User: A glycine lies exposed on a target helix, with leucines and glutamates around it. The target is a phage gp6-like head-tail connector protein from Bacillales.

Target sequence: MEPSIALRTRLRRLLNEVIPAGGTEANTNFTDAELDLILTESVDLNAAASTGWLEKAGLLEGEIESYTTGNESYDLTSLKDKLNHAMVMANKYAEMSAAAAAKTASGVMLRVCPPKVL

Starting minibinder: QDDDLSSSAAIIIRAFRHAFIVFRALLRRARRRGLSPDDEGGEEFIKRALRIAFKMFLRFLRFLHHHHQ

Predicted complex (target, then binder):
């Protein structure tokens, strides 16, 4: 898809990679150029979010590996929980992207369920 | 065992694709830190990226198999 500042900002939010107040992209796991590349390679925003979470999972695996090679007894439970969360989020966004593609490809009947007023 | 071979192949292909995304990301980040594949340290950061990507491949295989069944 075509990257834009608006799409990049939305992608940062979906990845939990918002630039903090008074900060820069260096305070996050992704540069703006890296997010634009993900957007360019992705069919939609959900696919981009899935890719971003996959990359975060890889970073966490690298952190776990670094501690393991340190030959120290270290509790890695927090890092492993964060890695598992990233895998869950990557799968969630991949399913959301696939569901949108299925609706377009199958000509899914527009659901006209009225707003809940009952 | 019935026709789960095609499902198993799809899971393996997805896990491989996920690992490839991780591999590219690790190489890009090493390059951002000024590490070049053309220098003497180049093989070491490529080897690390491959090792981590393979560990992620195994994690995604287990993750996807668990959610498939």
């Amino acid at each position: 898809m075509e990257p834009s500042i608006a799409l990049r900002t939305r992608l940062r939010r979906l990845l939990n990679e918002v630039i903090p107040a008074g900060g820069t992209e260096a305070n996050t796991n992704f540069t703006d150029a890296e997010l634009d590349l993900i957007l360019t390679e992705s069919v939609d925003l959900n696919a981009a979010a899935s890719t971003g979470w996959l990359e975060k999972a890889g970073l966490l695996e690298g952190e776990i590996e670094s501690y393991t090679t340190g030959n120290e007894s270290y509790d890695l439970t927090s890092l492993k929980d964060k890695l598992n969360h990233a895998m869950v989020m990557a799968n969630k966004y991949a399913e959301m992207s696939a569901a949108a593609a299925a609706k377009t490809a199958s000509g899914v009947m527009l659901r006209v369920c009225p707003p809940k007023v009952l | 065992q019935d026709d789960d071979l095609s499902s198993s192949a799809a899971i393996i292909i997805r896990a491989f694709r996920h690992a490839f995304i991780v591999f590219r990301a690790l190489l890009r980040r090493a390059r951002r830190r000024g590490l070049s594949p053309d220098d003497e340290g180049g093989e070491e950061f490529i080897k690390r990226a491959l090792r981590i990507a393979f560990k992620m491949f195994l994690r995604f295989l287990r993750f996807l198999h668990h959610h498939h069944q």

How does the binder sit there?

Model: Its two helices meet around that glycine, target Gly58. Helix 1 also reaches target Glu34, Glu41, Leu54 and Glu55, while helix 2 reaches Glu61, Glu65 and Met87. All structures and binding outcomes here are computed, not measured.

User: Does the first trial, R14K+R28A+I52A, make a better binder?

Model: No, it's predicted to be far worse. Binder Arg28 loses its salt bridges to target Glu34 and Glu55 and its packing on Leu37. Ala52 still meets target Glu61 but no longer Gly62. Binder Arg14 only grazed the target, so the two truncations are the likelier causes.

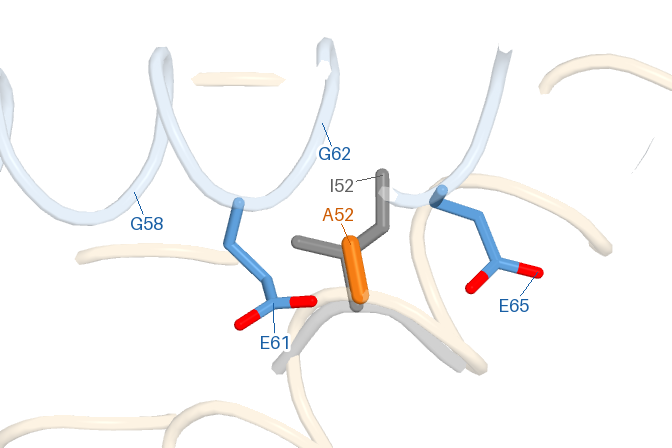
I52A near target Gly58, Glu61, Gly62 and Glu65, with the old side chain gray, the new one orange and target residues blue. Each close-up shows one of several predicted models, with close polar atoms joined by dashes; some don't hold up in repeat predictions, and the text doesn't count them.

User: Is H18L+R32T+F63Q likely to strengthen binding?

Model: No, it's probably neutral. Binder Leu18 keeps the contact with target Leu54, and Thr32 replaces the salt bridge to target Glu34 with a hydrogen bond. Gln63 retains target Met87 but drops Val88 and Asn91.

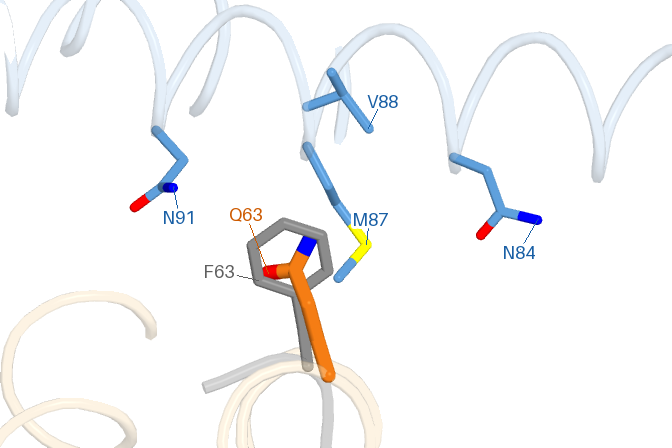
F63Q near target Asn84, Met87, Val88 and Asn91.

User: What's the likely effect of R24Q+L26F+R28H?

Model: Likely a large loss in binding. Binder Phe26 gains packing on target Gly58 and Leu59, but Gln24 loses the bridge to target Glu41, and His28 keeps only target Leu37. Removing two positive charges from an acidic patch plausibly outweighs the packing.

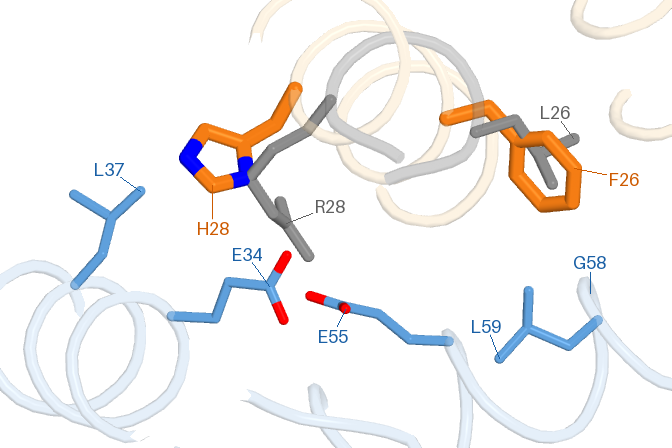
R28H and L26F near target Glu34, Leu37, Glu55, Gly58 and Leu59.

User: Following R24K+F63L, how does the binder compare with the running best?

Model: It's predicted to bind comparably. Binder Lys24 stays positive without holding target Glu41, and Leu63 touches only target Met87. Neither that bridge nor the aromatic ring seems essential.

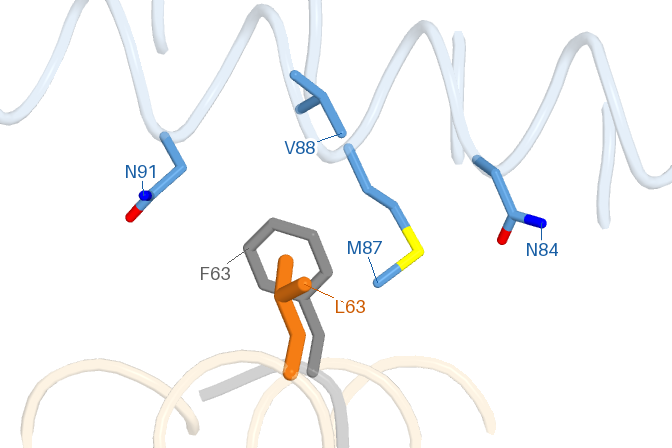
F63L near target Asn84, Met87, Val88 and Asn91.

User: Assume S6R+A9I+A30M is introduced. Is binding predicted to drop?

Model: No, it's predicted to rise, making this the running best. None of these helix 1 positions steadily touches the target, and binder Arg28 loses target Glu34, so the contacts don't explain the gain.

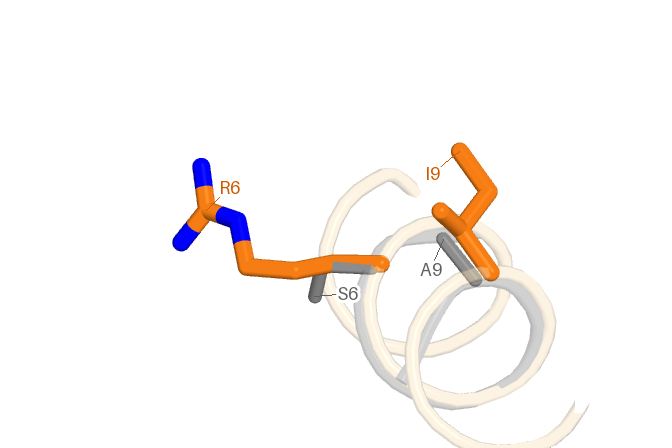
S6R and A9I, with no target residue close enough to draw.

User: Does A25M+R48S+R59E improve on that?

Model: No, it's predicted to be no different. Binder Ser48 gives up arginine's bonds to target Gly62, Glu65 and Ser66. Glu59 loses packing on target Leu83 and Met87 and puts a like charge beside Glu61, a former salt-bridge partner. Binder Met25 may compensate by reaching past target Glu55 to Leu59.

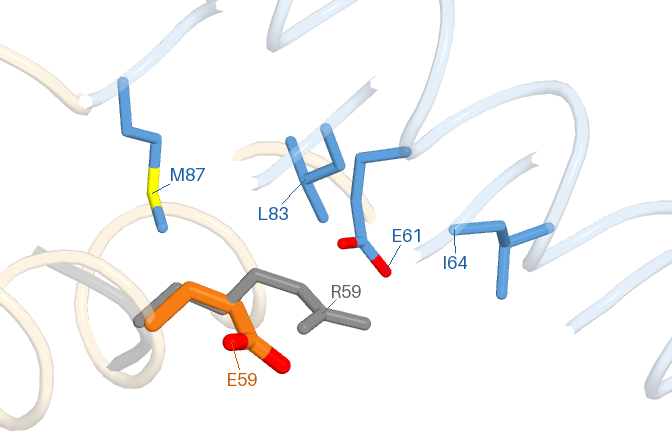
R59E near target Glu61, Ile64, Leu83 and Met87.

User: Is I21Q+R32E+M56E likely to strengthen binding?

Model: No, it probably weakens it greatly, and no reliable pose emerges. Binder Ile21 had covered target Leu54, Arg32 had paired with target Glu34, and Met56 had lain over target Ala57, Gly58, Glu61 and Leu83. Polar groups on nonpolar surface and acids beside acids could all contribute.

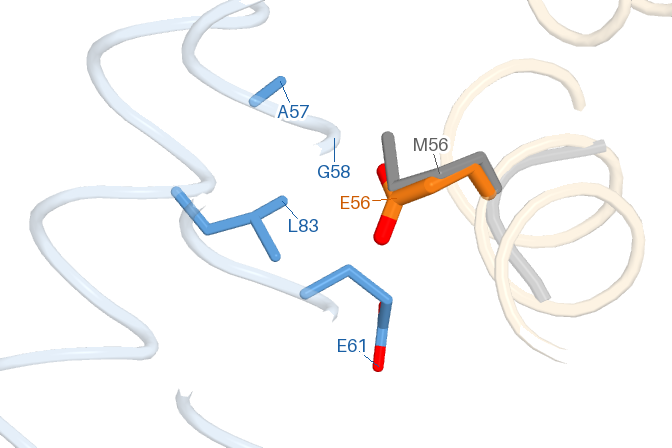
M56E, laid onto the earlier design's pose, near target Ala57, Gly58, Glu61 and Leu83.

User: What's the likely effect of R48S+R59E alone?

Model: Likely a loss in binding. Again binder Ser48 loses its contacts and Glu59 faces target Glu61. The earlier neutral trial differs only by A25M, which suggests methionine offset this cost.

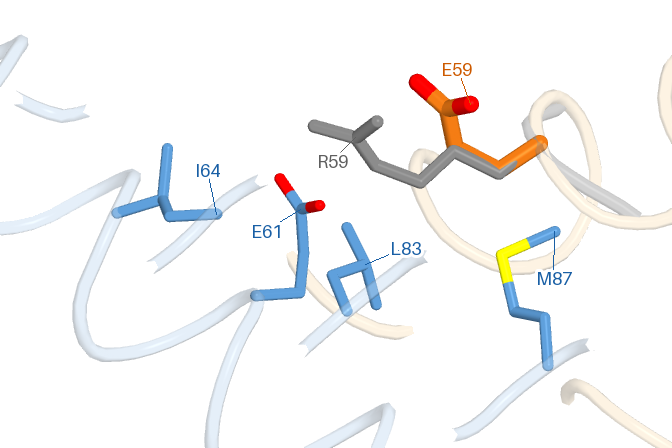
R59E near target Glu61, Ile64, Leu83 and Met87.

User: Following H18N+M56I, how does the binder compare with the running best?

Model: It's predicted to bind better and takes its place. Binder Asn18 stays on target Leu54. Ile56 lets go of target Leu83 but keeps Ala57, Gly58 and Glu61, while binder Val22 gains target Leu54 and Ile52 gains target Gly58. Glycine lets a partner approach closely, so the fit may be snugger, though neither mutation is tested alone.

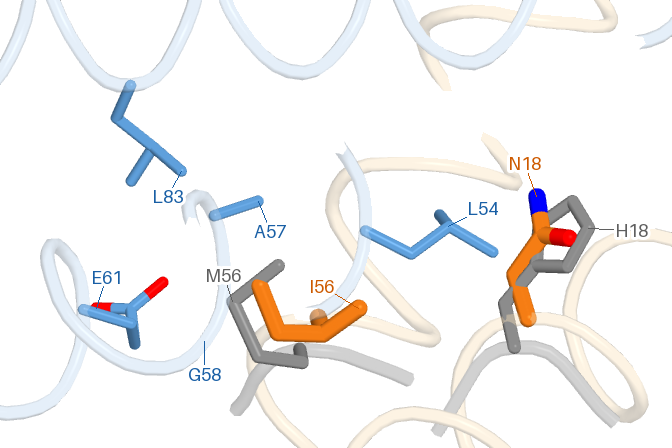
M56I and H18N near target Leu54, Ala57, Gly58, Glu61 and Leu83.

User: Assume R24Q+R59Q is introduced. Is binding predicted to drop?

Model: Yes, it's predicted to drop. Binder Gln24 loses target Glu41, and Gln59 loses target Glu61 and Leu83, keeping only Met87. Glutamine avoids repulsion but cannot replace either salt bridge.

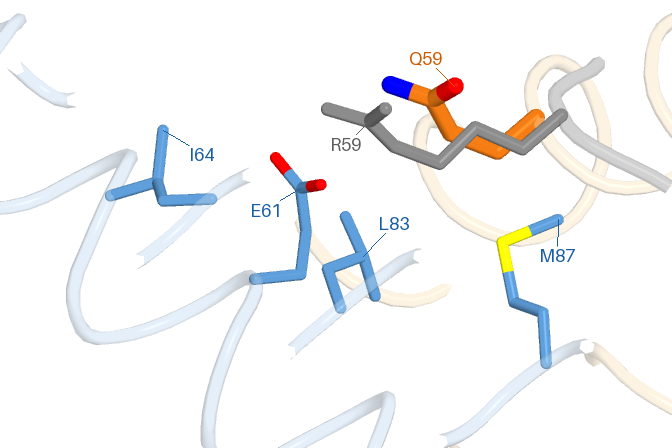
R59Q near target Glu61, Ile64, Leu83 and Met87.

User: Does R48D+F63M make a better binder?

Model: No, the prediction is about level. Binder Met63 keeps target Met87 and Asn91, losing Val88. Asp48 forfeits the bonds to target Gly62, Glu65 and Ser66, so that network looks dispensable here.

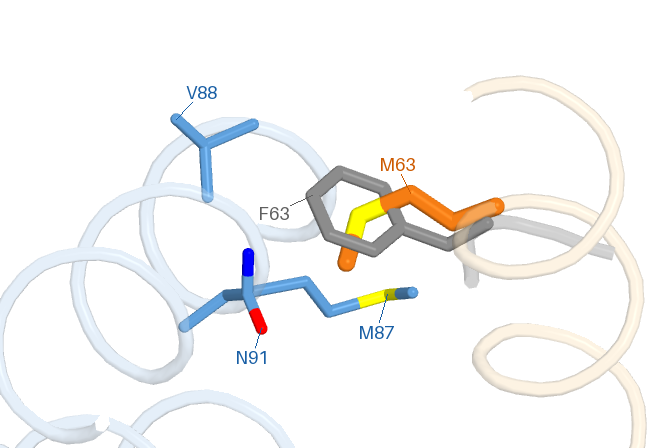
F63M near target Met87, Val88 and Asn91.

User: Is V22L+R48N likely to strengthen binding?

Model: No, it probably weakens it. Binder Asn48 loses the same network, and Leu22 rests on target Gly58 instead of Leu54, while binder Ile56 comes off that glycine. Since aspartate at 48 was tolerated, crowding by leucine is the likelier cause.

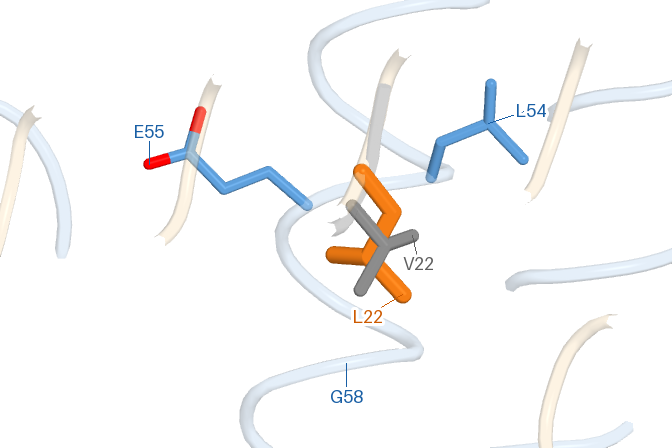
V22L near target Leu54, Glu55 and Gly58.

User: What's the likely effect of N18V+R59W?

Model: Likely a large loss in binding. Binder Val18 still touches target Leu54, but Trp59 trades target Glu61 and Leu83 for Asn84, keeping Met87. Binder Phe60 loses target Leu54 and Phe63 loses target Met87, suggesting the bulky ring unsettles its neighbours as well as removing a salt bridge.

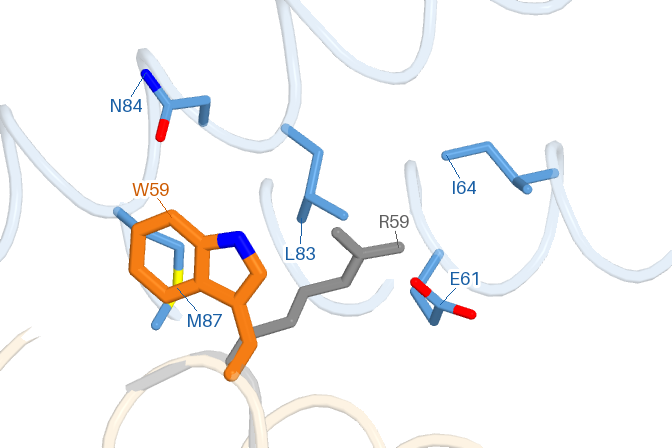
R59W near target Glu61, Ile64, Leu83, Asn84 and Met87.

User: Following R51H+H68N, how does the binder compare with the running best?

Model: It's expected to bind comparably. Binder His51 still packs against target Glu65, and a hydrogen bond seems an adequate substitute for the salt bridge. Binder position 68 makes no lasting contact either way.

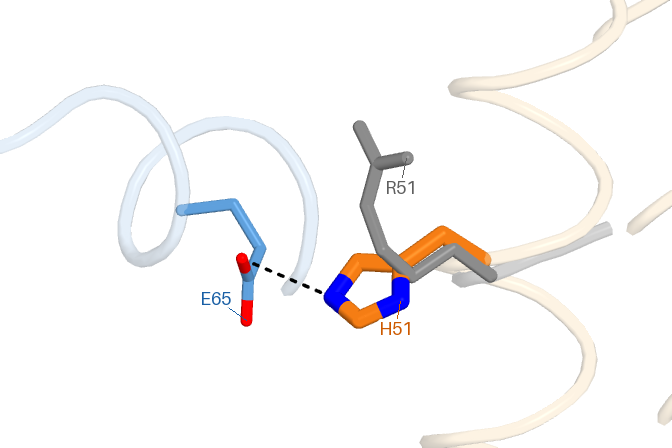
R51H near target Glu65.

User: Assume D39S+K55E is introduced. Is binding predicted to drop?

Model: No, it's predicted to stay level. Binder position 39 is in a loop, clear of the target. The binder's new Glu55 packs on target Glu61 as lysine did, despite their like charges, and the contacts don't show why that is tolerated.

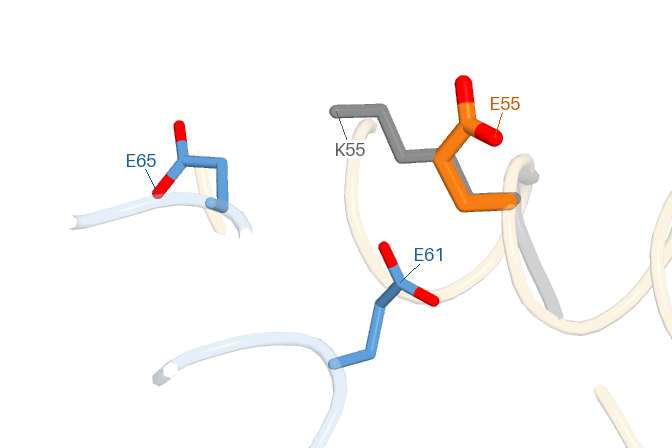
K55E near target Glu61 and Glu65.

User: Does R29N+R51I make a better binder?

Model: No, a worse one, by prediction. Binder Arg29 had bonded to the backbone of target Asn29, paired with Glu34 and packed on Leu59, and the shorter asparagine does none of this. Binder Ile51 only brushes target Glu65 and cannot hydrogen-bond with its side chain. Either loss could matter.

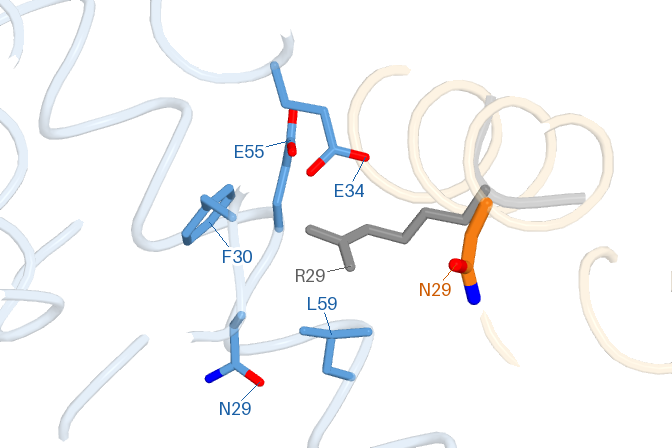
R29N near target Asn29, Phe30, Glu34, Glu55 and Leu59.

User: Is R28N+R51H+F60Y likely to strengthen binding?

Model: No, it probably weakens it. Binder Asn28 loses the bridge to target Glu55. Tyr60 keeps target Leu54 and Met87 and adds a hydrogen bond to the Met87 backbone, while His51 bonds to target Glu65 as in its neutral trial. Losing Arg28 is the main suspect, though tyrosine isn't cleared.

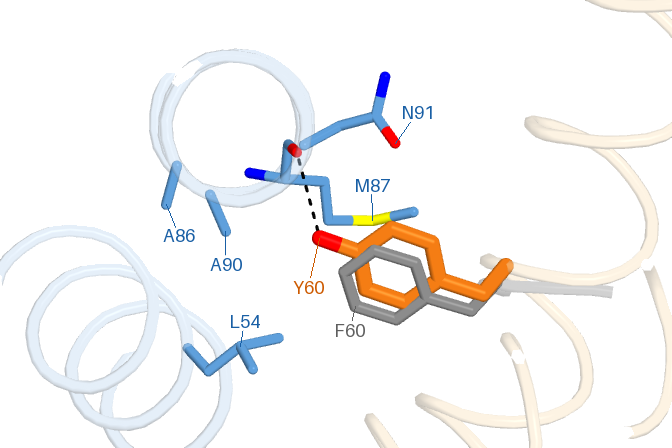
F60Y near target Leu54, Ala86, Met87, Ala90 and Asn91.

User: What's the likely effect of A25M+H67K?

Model: Likely a gain in binding, and this becomes the running best. Where alanine touched only target Glu55, binder Met25 also covers Gly58 and Leu59, consistent with its earlier benefit. Lys67, near the end of helix 2, turns an idle position into a salt bridge with target Glu95 and may also help.

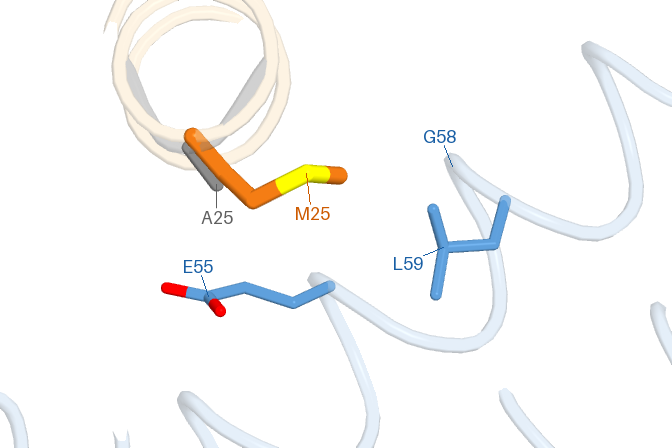
A25M near target Glu55, Gly58 and Leu59.

User: Following M25L+I52Y+I56N, how does the binder compare with the running best?

Model: It's predicted to bind far worse. Binder Leu25 retains only target Glu55, Tyr52 retains only target Gly62, and polar Asn56 hardly reaches its old partners. All three lose their packing on target Gly58, as does binder Val22, which plausibly undoes the centre of the interface.

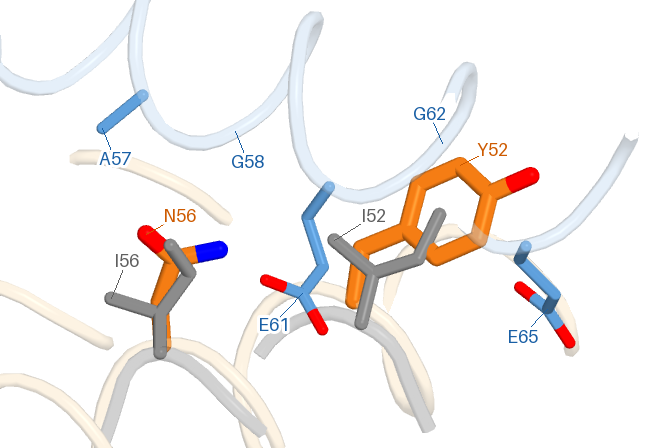
I52Y and I56N near target Ala57, Gly58, Glu61, Gly62 and Glu65.

User: Which design is best overall?

Model: The one carrying S6R+A9I+H18N+A25M+A30M+M56I+H67K. It has a confidently modelled interface and is predicted to bind far better than the start.

Final sequence: QDDDLRSSIAIIIRAFRNAFIVFRMLLRRMRRRGLSPDDEGGEEFIKRALRIAFKIFLRFLRFLHHKHQ

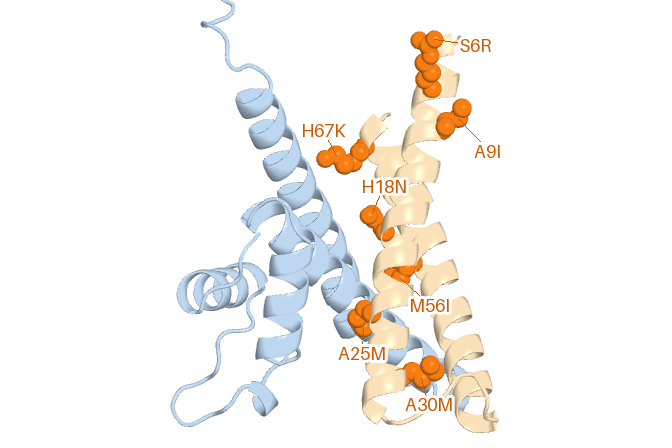
The final complex, with the target pale blue, the binder pale orange and side chains that differ from the start as orange spheres.

User: What does this target want from a binder?

Model: The predictions favor close nonpolar packing around target Gly58, from binder Val22, Met25, Ile52 and Ile56, with Ile21 and Phe60 covering target Leu54. Around that centre they favor long, positive side chains: binder Arg28 for target Glu55, Arg29 for Glu34, Arg59 for Glu61, and possibly Arg24 for Glu41 and Lys67 for Glu95. Binder positions 18, 48, 55 and 63 look more forgiving, and 51 accepts histidine.

Most of this is inferred from combined mutations, but the predictions argue against polar residues at binder position 56, extra bulk at 22, shrinking or enlarging Ile52, and replacing the arginines at 28, 29 and 59.